# Side-chain swaps in a nanobody directed at a polyhydroxyalkanoic acid system protein

A phenylalanine flanked by two others marks a helical stretch of the target, a polyhydroxyalkanoic acid system protein from the Bacteroidota/Chlorobiota group. The sequence used may represent a single domain, and the binder was a 122-residue nanobody (VHH).

Target sequence: MSYFEINYPHKLGANNACEKIRSHLKKLNQEYSDVITQKVENWNGNHGKIDVGIKGFKISCDIEVNDESVKISGDLPPTLFFFRGSIKQKIEEELSEILS

Starting nanobody: QVQLVESGGGSVQAGGSLRLSCAASGSTFSIDAMGWYRQAPGKQRELVAAIFRSGSTNYADFVKGRFTISRDNAKNTVYLQMNSLKPEDTAVYYCKAGHIDDEDGLKFYDYWGQGTQVTVSS

Computed backbone of the complex, before any changes:
């Protein structure tokens, strides 16, 4: 099992940060529509649960949006474990762009 | 075409040290991850250590601070410093490199070296 966790600070407040994150997820769904085989996205307030299927892989993550930070945590299948750090870095780059 | 060239394997006594190197050549892209796997006879290939372009690292539990992975991004070269070697570290060690291509969808490519033997005698 390949666990990852990101804690990213921001000063937007939970509701504003959550709106930006959900809007960005819509853009990613469109951008990667050709590779996404299934997606389940559920939100309970500022807490999101996302399950994504990508050509034989399944990635699950939880997004917890607080007033001063966003916590993203999840599990990667064994076939993606080698890329865990690179995936984390790409997520942090996206967060820096949308939560600045 | 990416090619991985490993070096530094060999035989040592228990408690000794070895340093493995792996240079990647032929890449037209930045390599996102590099690392080492090992395979002992009759066992499955298992991760030893990985290092990412950011410099962050990941180690298997059995390493317990004995091995250190490092990377020279300018040379596309990864190193594994192996200290306090034990007979159970005897295996063929394989270099692995990985690339994430997100320009035309999301694709994960991996590349493997030929392997270098590490033998630790009691």
């Amino acid at each position: 099992m390949s666990y990852f966790e990101i804690n990213y600070p921001h000063k937007l407040g939970a509701n504003n940060a959550c709106e930006k994150i959900r809007s960005h997820l819509k853009k990613l769904n469109q951008e990667y529509s050709d590779v996404i085989t299934q997606k389940v996205e559920n939100w309970n307030g500022n807490h999101g649960k996302i399950d994504v299927g990508i050509k034989g892989f399944k990635i699950s993550c939880d997004i917890e949006v607080n007033d001063e930070s966003v916590k993203i945590s999840g599990d990667l299948p064994p076939t993606l474990f080698f890329f865990r750090g690179s995936i984390k870095q790409k997520i942090e780059e996206e967060l820096s762009e949308i939560l600045s | 075409q990416v090619q991985l060239v490993e070096s530094g394997g060999g035989s040592v006594q228990a408690g000794g040290s070895l340093r493995l190197s792996c240079a990647a050549s032929g890449s037209t892209f930045s390599i996102d991850a590099m690392g080492w796997y090992r395979q002992a006879p009759g066992k499955q290939r298992e991760l030893v250590a990985a290092i990412f372009r950011s410099g962050s690292t990941n180690y298997a539990d059995f390493v317990k601070g004995r091995f250190t992975i490092s990377r020279d991004n300018a040379k596309n070269t990864v190193y594994l410093q192996m200290n306090s070697l034990k007979p159970e570290d005897t295996a063929v060690y394989y270099c692995k490199a990985g690339h994430i291509d997100d320009e035309d969808g999301l694709k994960f490519y991996d590349y493997w070296g030929q392997g270098t033997q590490v033998t630790v005698s009691s």

All structures and effects described here came from computational prediction, and none was measured. Each variant was built on and compared with the best design to that point, called the parent. Residues are numbered sequentially along each chain, without an antibody numbering scheme. All swaps were in the nanobody.

## CDR2 and CDR3 along the target helix

The Asn58→Asp variant was predicted to bind better than the starting design and became the parent. The starting nanobody could not be placed reliably on the target, whereas in the variant, Asp58 in CDR2 formed a salt bridge with target Arg84. Pairing a carboxylate with this arginine may have helped settle a binder that was otherwise poorly anchored.

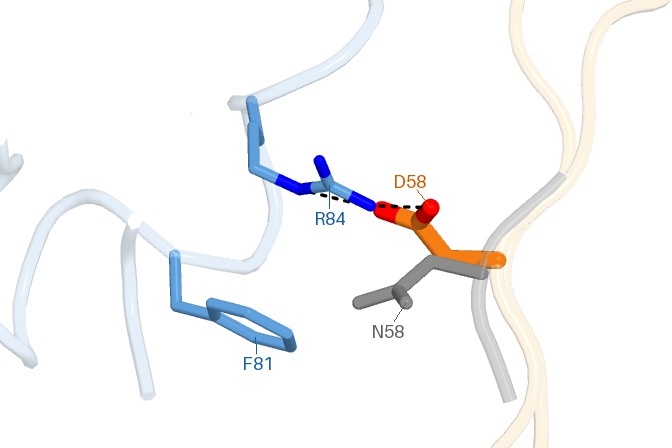
Asn58→Asp beside target Phe81 and Arg84, with the old side chain in gray, the new one in orange and target residues in blue. Here and below, any dashes link polar atoms that lie close in one sampled model; the text goes by what most predictions agree on, which may be fewer bonds.

Relative to the parent, Ile100→Leu in CDR3 was expected to bind worse, and it was dropped. Ile100 had rested against target Phe83, Ser86 and Lys90, but with leucine the binding mode became uncertain. The two side chains match in size and differ in where they branch, suggesting that shape mattered here beyond hydrophobicity.

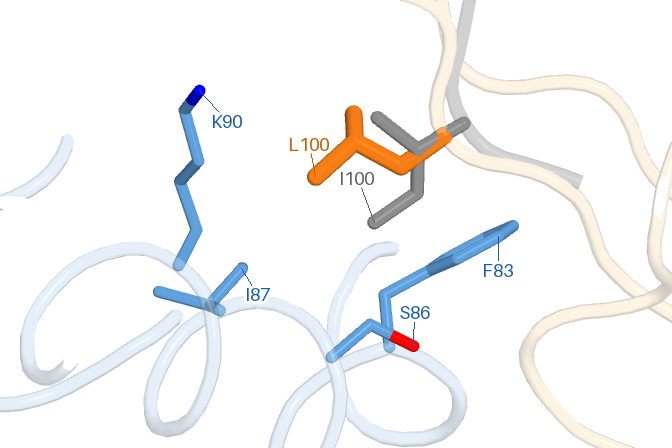
Ile100→Leu with target Phe83, Ser86, Ile87 and Lys90.

When introduced into CDR2, Phe52→Tyr improved predicted binding and was carried forward alongside Asp58. Phe52 had lain against target Phe83, Gly85 and Ser86, and Tyr52 kept only the contacts with Gly85 and Ser86. A glycine leaves room for a ring to approach a helix closely, but either ring could use that space. The new hydroxyl made no hydrogen bond in this model, so the contacts did not explain the gain.

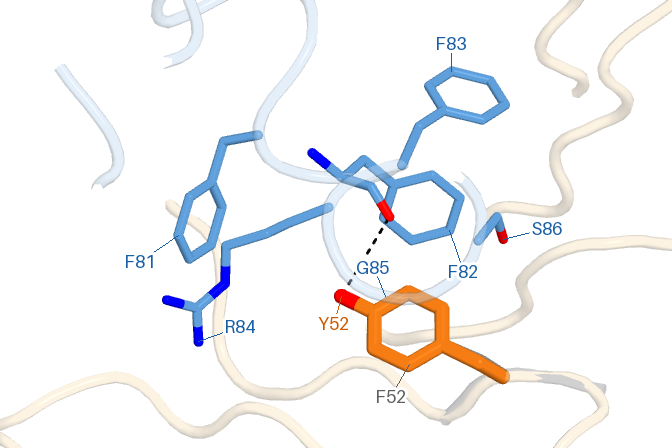
Phe52→Tyr beside the target segment from Phe81 to Ser86.

## The edges of the site

For Ser54→Asp combined with Leu106→Asn, predicted affinity fell far below that of the parent, which was retained. In CDR2, Ser54 had made a backbone hydrogen bond to target Gln89, while Leu106 in CDR3 had packed against target Tyr32 and Ile54. No dependable complex emerged for the variant. A polar amide would be a poor match for that hydrophobic patch, although the added charge at position 54 could also have contributed.

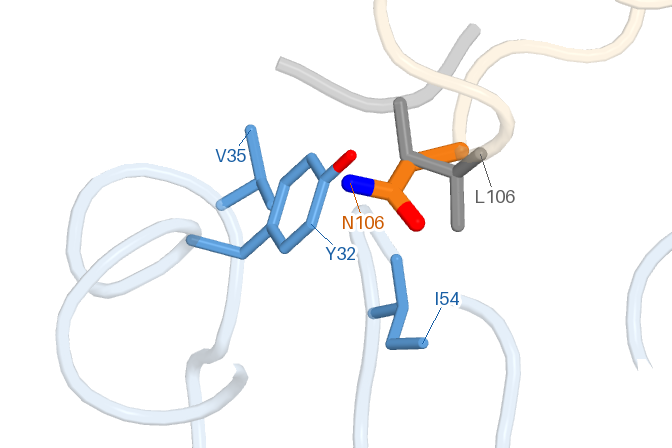
Leu106→Asn with target Tyr32, Val35 and Ile54.

The variant carrying Ala33→His and Gly105→Trp was judged strongly detrimental in prediction and was discarded. His33 in CDR1 kept the alanine's contact with target Phe82, reached Phe83 and hydrogen-bonded to Ser86. Gly105 had only grazed target Tyr32 and Val35, whereas Trp105 made a backbone hydrogen bond to Tyr32 and lay against Lys90 and Glu94. Nanobody Ile100 and Leu106 also gained packing.

However, target Ser86 lost both its backbone hydrogen bond with nanobody Asp32 and its contact with Tyr52. The larger side chains may have shifted the binder on the helix, gaining new contacts at the expense of better-fitting ones. Neither swap was tested alone.

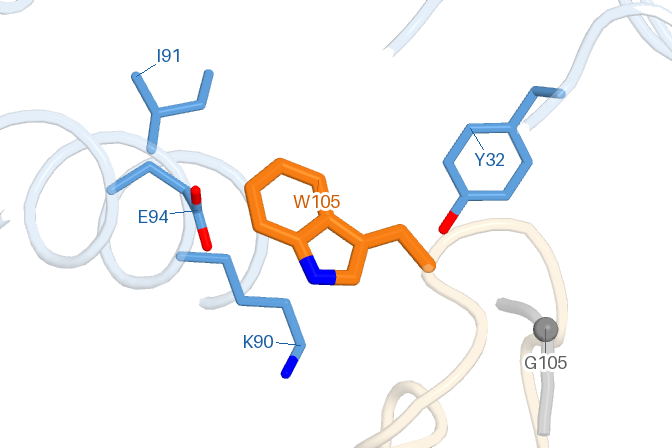
Gly105→Trp with target Tyr32, Lys90, Ile91 and Glu94, shown with the parent laid onto the variant's pose.

Relative to the parent, Tyr109→Trp was predicted to bind about equally well and was not adopted. Both rings at this CDR3 position made only marginal contact with target Phe83, so the larger indole apparently found no extra surface to cover.

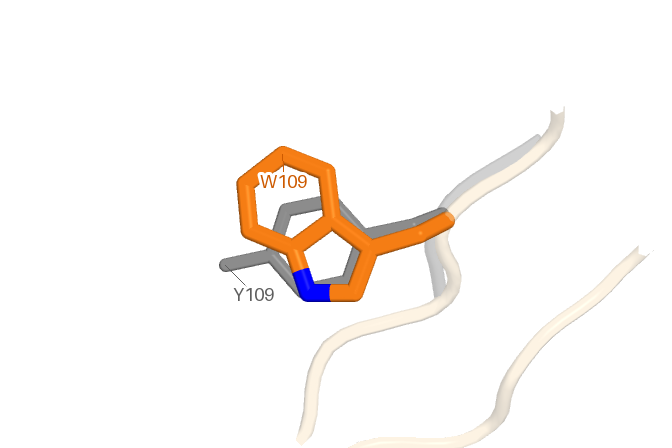
Tyr109→Trp, with no target residue near enough to be drawn.

## The aromatic patch and its surroundings

Introduced together, Lys96→Phe and Phe108→Tyr severely impaired predicted binding, leaving the parent in place. Lys96 had packed against target Phe82, and Phe108 against Leu80, Phe83 and Ile87. The variant had no well-defined position on the target. A rigid ring at 96 may have crowded Phe82, and a hydroxyl at 108 may have been costly to bury among nonpolar side chains, but the two effects could not be separated.

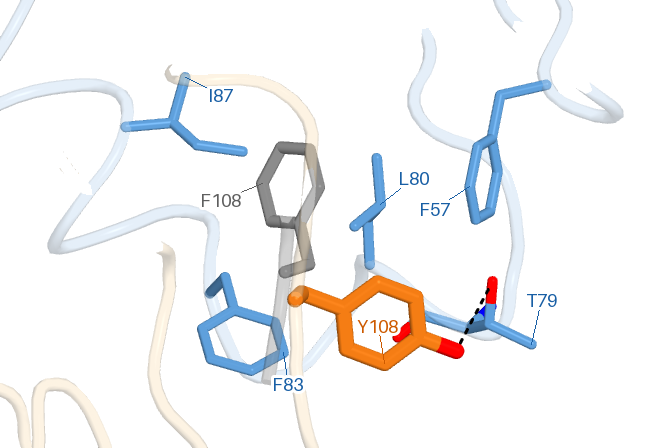
Phe108→Tyr with target Phe57, Thr79, Leu80, Phe83 and Ile87.

For Phe108→Trp alone, the computed affinity declined, and phenylalanine was kept. The indole retained target Leu80 and Phe83 and reached Ile54 and Phe57, but gave up Ile87. Elsewhere, nanobody Ser54 lost its backbone hydrogen bond to target Gln89, and Ile100 came away from target Ser86. The hydrophobic hollow seemed to admit the larger ring only with some displacement of the binder.

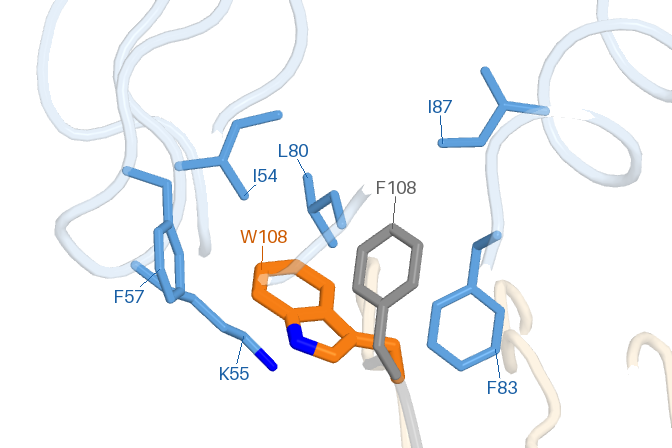
Phe108→Trp with target Ile54, Lys55, Phe57, Leu80, Phe83 and Ile87.

The variant pairing Ala33→Val with Asp102→Tyr was predicted to be beneficial and became the parent, retaining Asp58 and Tyr52. Val33 extended the alanine's contact with target Phe82 to include Phe83. Asp102 had lain against target Tyr32, whereas Tyr102 packed on Lys90. Nanobody Tyr52 also gained a hydrogen bond to the backbone of target Gly85.

These changes came despite the loss of the Ser54 bond to target Gln89 and of the Ile100 contacts with target Ser86 and Lys90. A compact hydrophobe suits a space beside phenyl rings, and a tyrosine can cover the aliphatic stem of a lysine, so either swap or both may have been responsible.

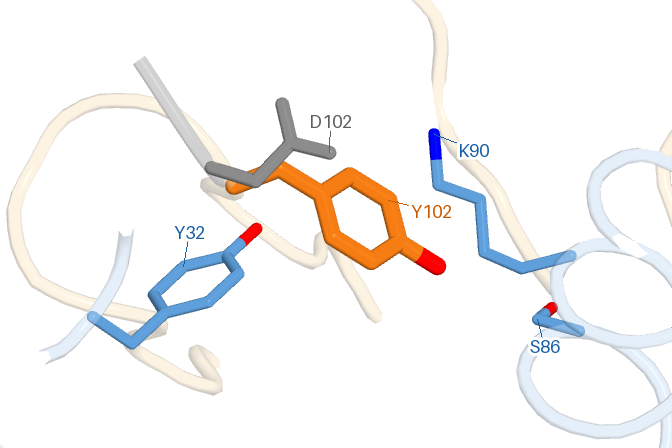
Asp102→Tyr with target Tyr32, Ser86 and Lys90.

Relative to this parent, Lys96→Trp was expected to bind far worse and was rejected. The lysine had packed against target Phe82, while the tryptophan variant could not be placed with confidence. This single swap implicated position 96 directly. A slender, flexible chain could probably fit beside the target's ring where a bulky indole could not.

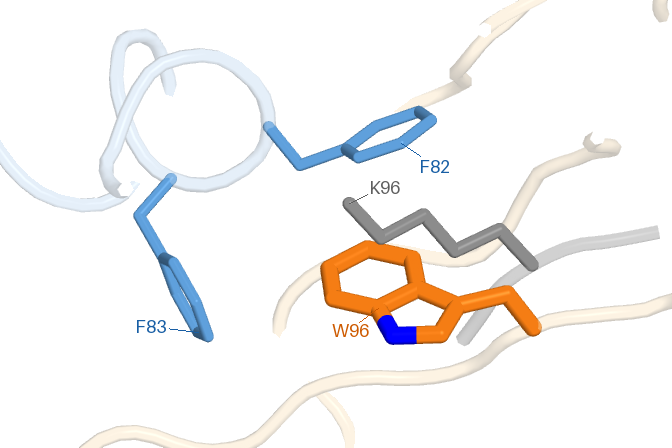
Lys96→Trp with target Phe82 and Phe83.

When combined, Gly35→Tyr and Lys96→Tyr sharply weakened predicted binding, and neither was kept. Gly35 in CDR1 had scarcely reached target Phe82, whereas Tyr35 packed against it and hydrogen-bonded to its backbone. Tyr96 preserved the lysine's contact with Phe82, which nanobody Trp112 now also touched, and nanobody Tyr52 and Ser56 engaged target Gln89.

In exchange, Val33 lost target Phe82 and Phe83, and nanobody Asp32 lost its backbone bond to Ser86. The added rings may have filled the space that had received Phe82, forcing it into a less favorable seat.

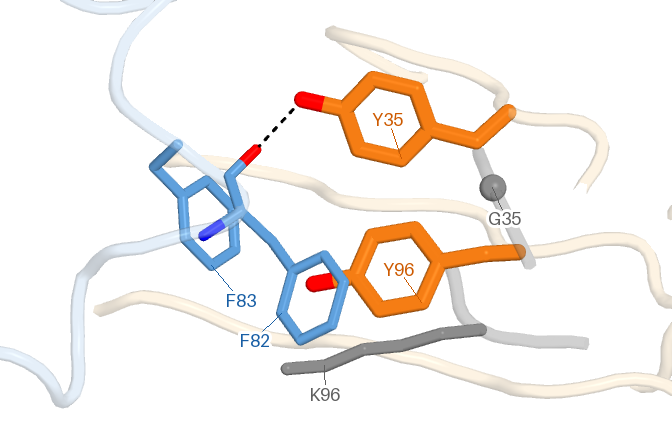
Gly35→Tyr and Lys96→Tyr with target Phe82 and Phe83.

## The helix surface from Phe81 to Lys90 and the CDR3 rim

For the reversion Tyr52→Phe, predicted affinity was essentially unchanged, and the parent kept its tyrosine. Phe52 could not hydrogen-bond to the backbone of target Gly85, but it still covered Gly85 and Ser86 and regained Phe83. Nanobody Ser54 also recovered its backbone bond to target Gln89. These gains may have offset the missing hydroxyl, whose earlier advantage evidently depended on the rest of the binder.

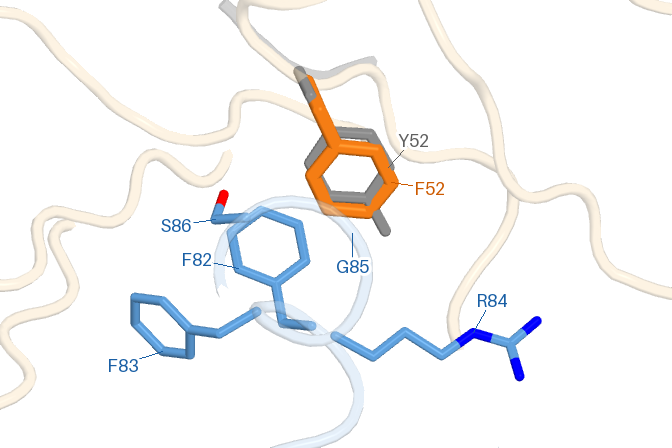
Tyr52→Phe with target Phe82, Phe83, Arg84, Gly85 and Ser86.

The Ile100→Tyr variant was modelled as strongly detrimental and was set aside. Tyr100 kept the isoleucine's contact with target Phe83 and added Ser86, so the contacts alone did not account for the drop. Together with the leucine result, it suggested a preference for the compact, β-branched shape of isoleucine.

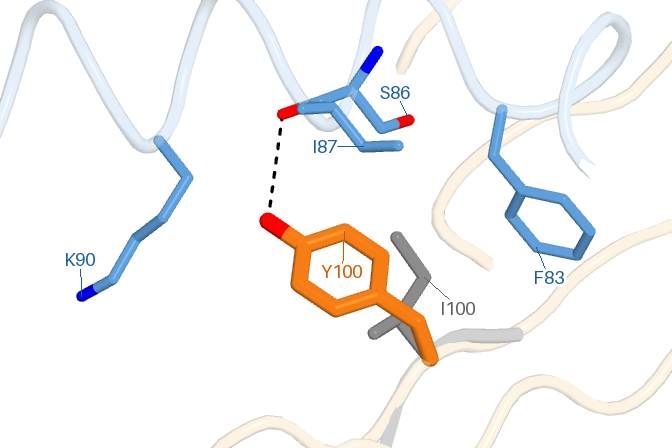
Ile100→Tyr with target Phe83, Ser86, Ile87 and Lys90.

Relative to the parent, Tyr52→His with Gly105→Lys was predicted to bind worse and was not retained. His52 kept the packing and backbone hydrogen bond at target Gly85, but replaced packing on Ser86 with hydrogen bonds. Where Gly105 had merely brushed target Val35, Lys105 packed against it and formed a salt bridge with target Asp34.

Nanobody Asp58 and Leu106 gained contact with target Phe81 and Ile54, respectively, while Phe108 lost target Phe57. The new polar bonds may not have made up for a smaller ring at 52 or reduced backbone freedom at 105, though neither swap was isolated.

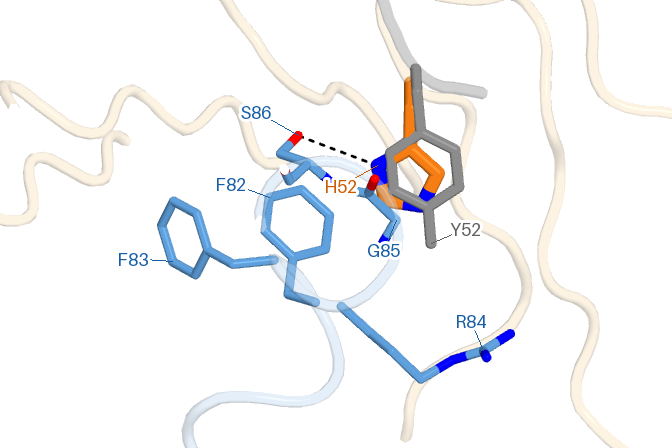
Tyr52→His with target Phe82, Phe83, Arg84, Gly85 and Ser86.

Introducing Lys96→Phe with Gly105→Tyr greatly impaired predicted binding, and the parent was unchanged. Lys96 had leaned on target Phe82 and Gly105 had just reached target Val35, but the variant gave no reliable complex. As in every variant with a ring at 96, crowding near Phe82 was a plausible cause. The contribution of Tyr105 remained unresolved.

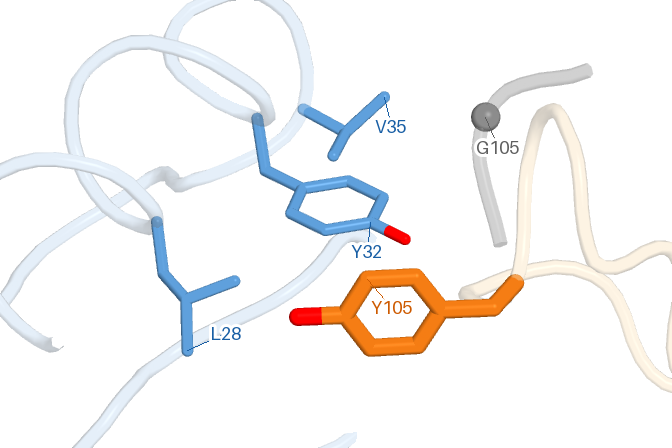
Gly105→Tyr with target Leu28, Tyr32 and Val35, shown with the variant laid onto the parent's pose.

For Tyr102→Pro, the computed affinity fell below the parent's, so tyrosine stayed. Proline lost the packing on target Lys90 and only skimmed target Tyr32. This supported a role for the tyrosine ring, although proline's constraint on the CDR3 backbone could also have caused the decline.

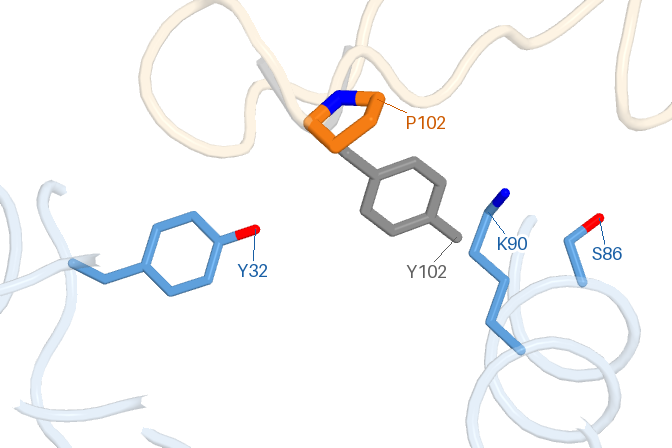
Tyr102→Pro with target Tyr32, Ser86 and Lys90.

The reversion Asp58→Asn was predicted to be inconsequential, and Asp58 was retained. The salt bridge with target Arg84 gave way to faint contacts with Phe81 and Arg84, while nanobody Tyr52 gained a hydrogen bond to the backbone of target Phe82. The charge pair that accompanied the first improvement thus appeared dispensable once other contacts held the binder in place.

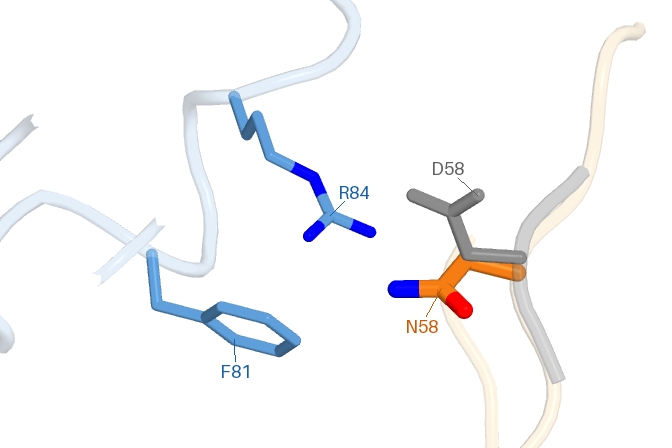
Asp58→Asn with target Phe81 and Arg84.

## The resulting interface

The best design carried Ala33→Val, Phe52→Tyr, Asn58→Asp and Asp102→Tyr. It was predicted to bind far better than the starting nanobody, with moderate confidence in the modelled interface.

Final nanobody: QVQLVESGGGSVQAGGSLRLSCAASGSTFSIDVMGWYRQAPGKQRELVAAIYRSGSTDYADFVKGRFTISRDNAKNTVYLQMNSLKPEDTAVYYCKAGHIDYEDGLKFYDYWGQGTQVTVSS

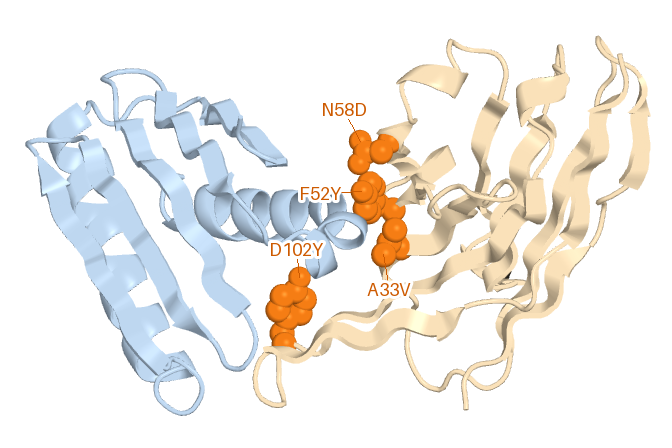
The final complex, with the target in pale blue, the nanobody in pale orange and side chains that differ from the start as orange spheres.

The predictions favored close, largely hydrophobic packing around the target's consecutive phenylalanines. Target Phe82 was surrounded by nanobody Val33, Ala50, Lys96 and framework Tyr37, while Phe81 met framework Leu47. Target Phe83 contacted Val33, Ile100 and Phe108, and Phe108 also reached target Phe57, Leu80 and Ile87. The preferred side chains were a small hydrophobe at 33, a slender lysine at 96, isoleucine at 100 and an unsubstituted phenyl ring at 108.

Around this core, the models favored tyrosine or phenylalanine at 52 over target Gly85 and Ser86, tyrosine at 102 against target Lys90, and leucine at 106 against target Tyr32. The backbone hydrogen bond between nanobody Asp32 and target Ser86 appeared worth preserving. Aspartate at 58 complemented target Arg84 but was ultimately optional, and position 109 accepted either ring tested.

The predictions argued against aromatic residues at 96, leucine or tyrosine at 100, tryptophan at 108 and proline at 102. Replacing nanobody Gly35 or Gly105 also fared poorly, though only in combination with other swaps. Added bulk often created contacts while lowering predicted affinity, so preserving the fit around target Phe82 and Phe83 appeared more valuable than enlarging the interface.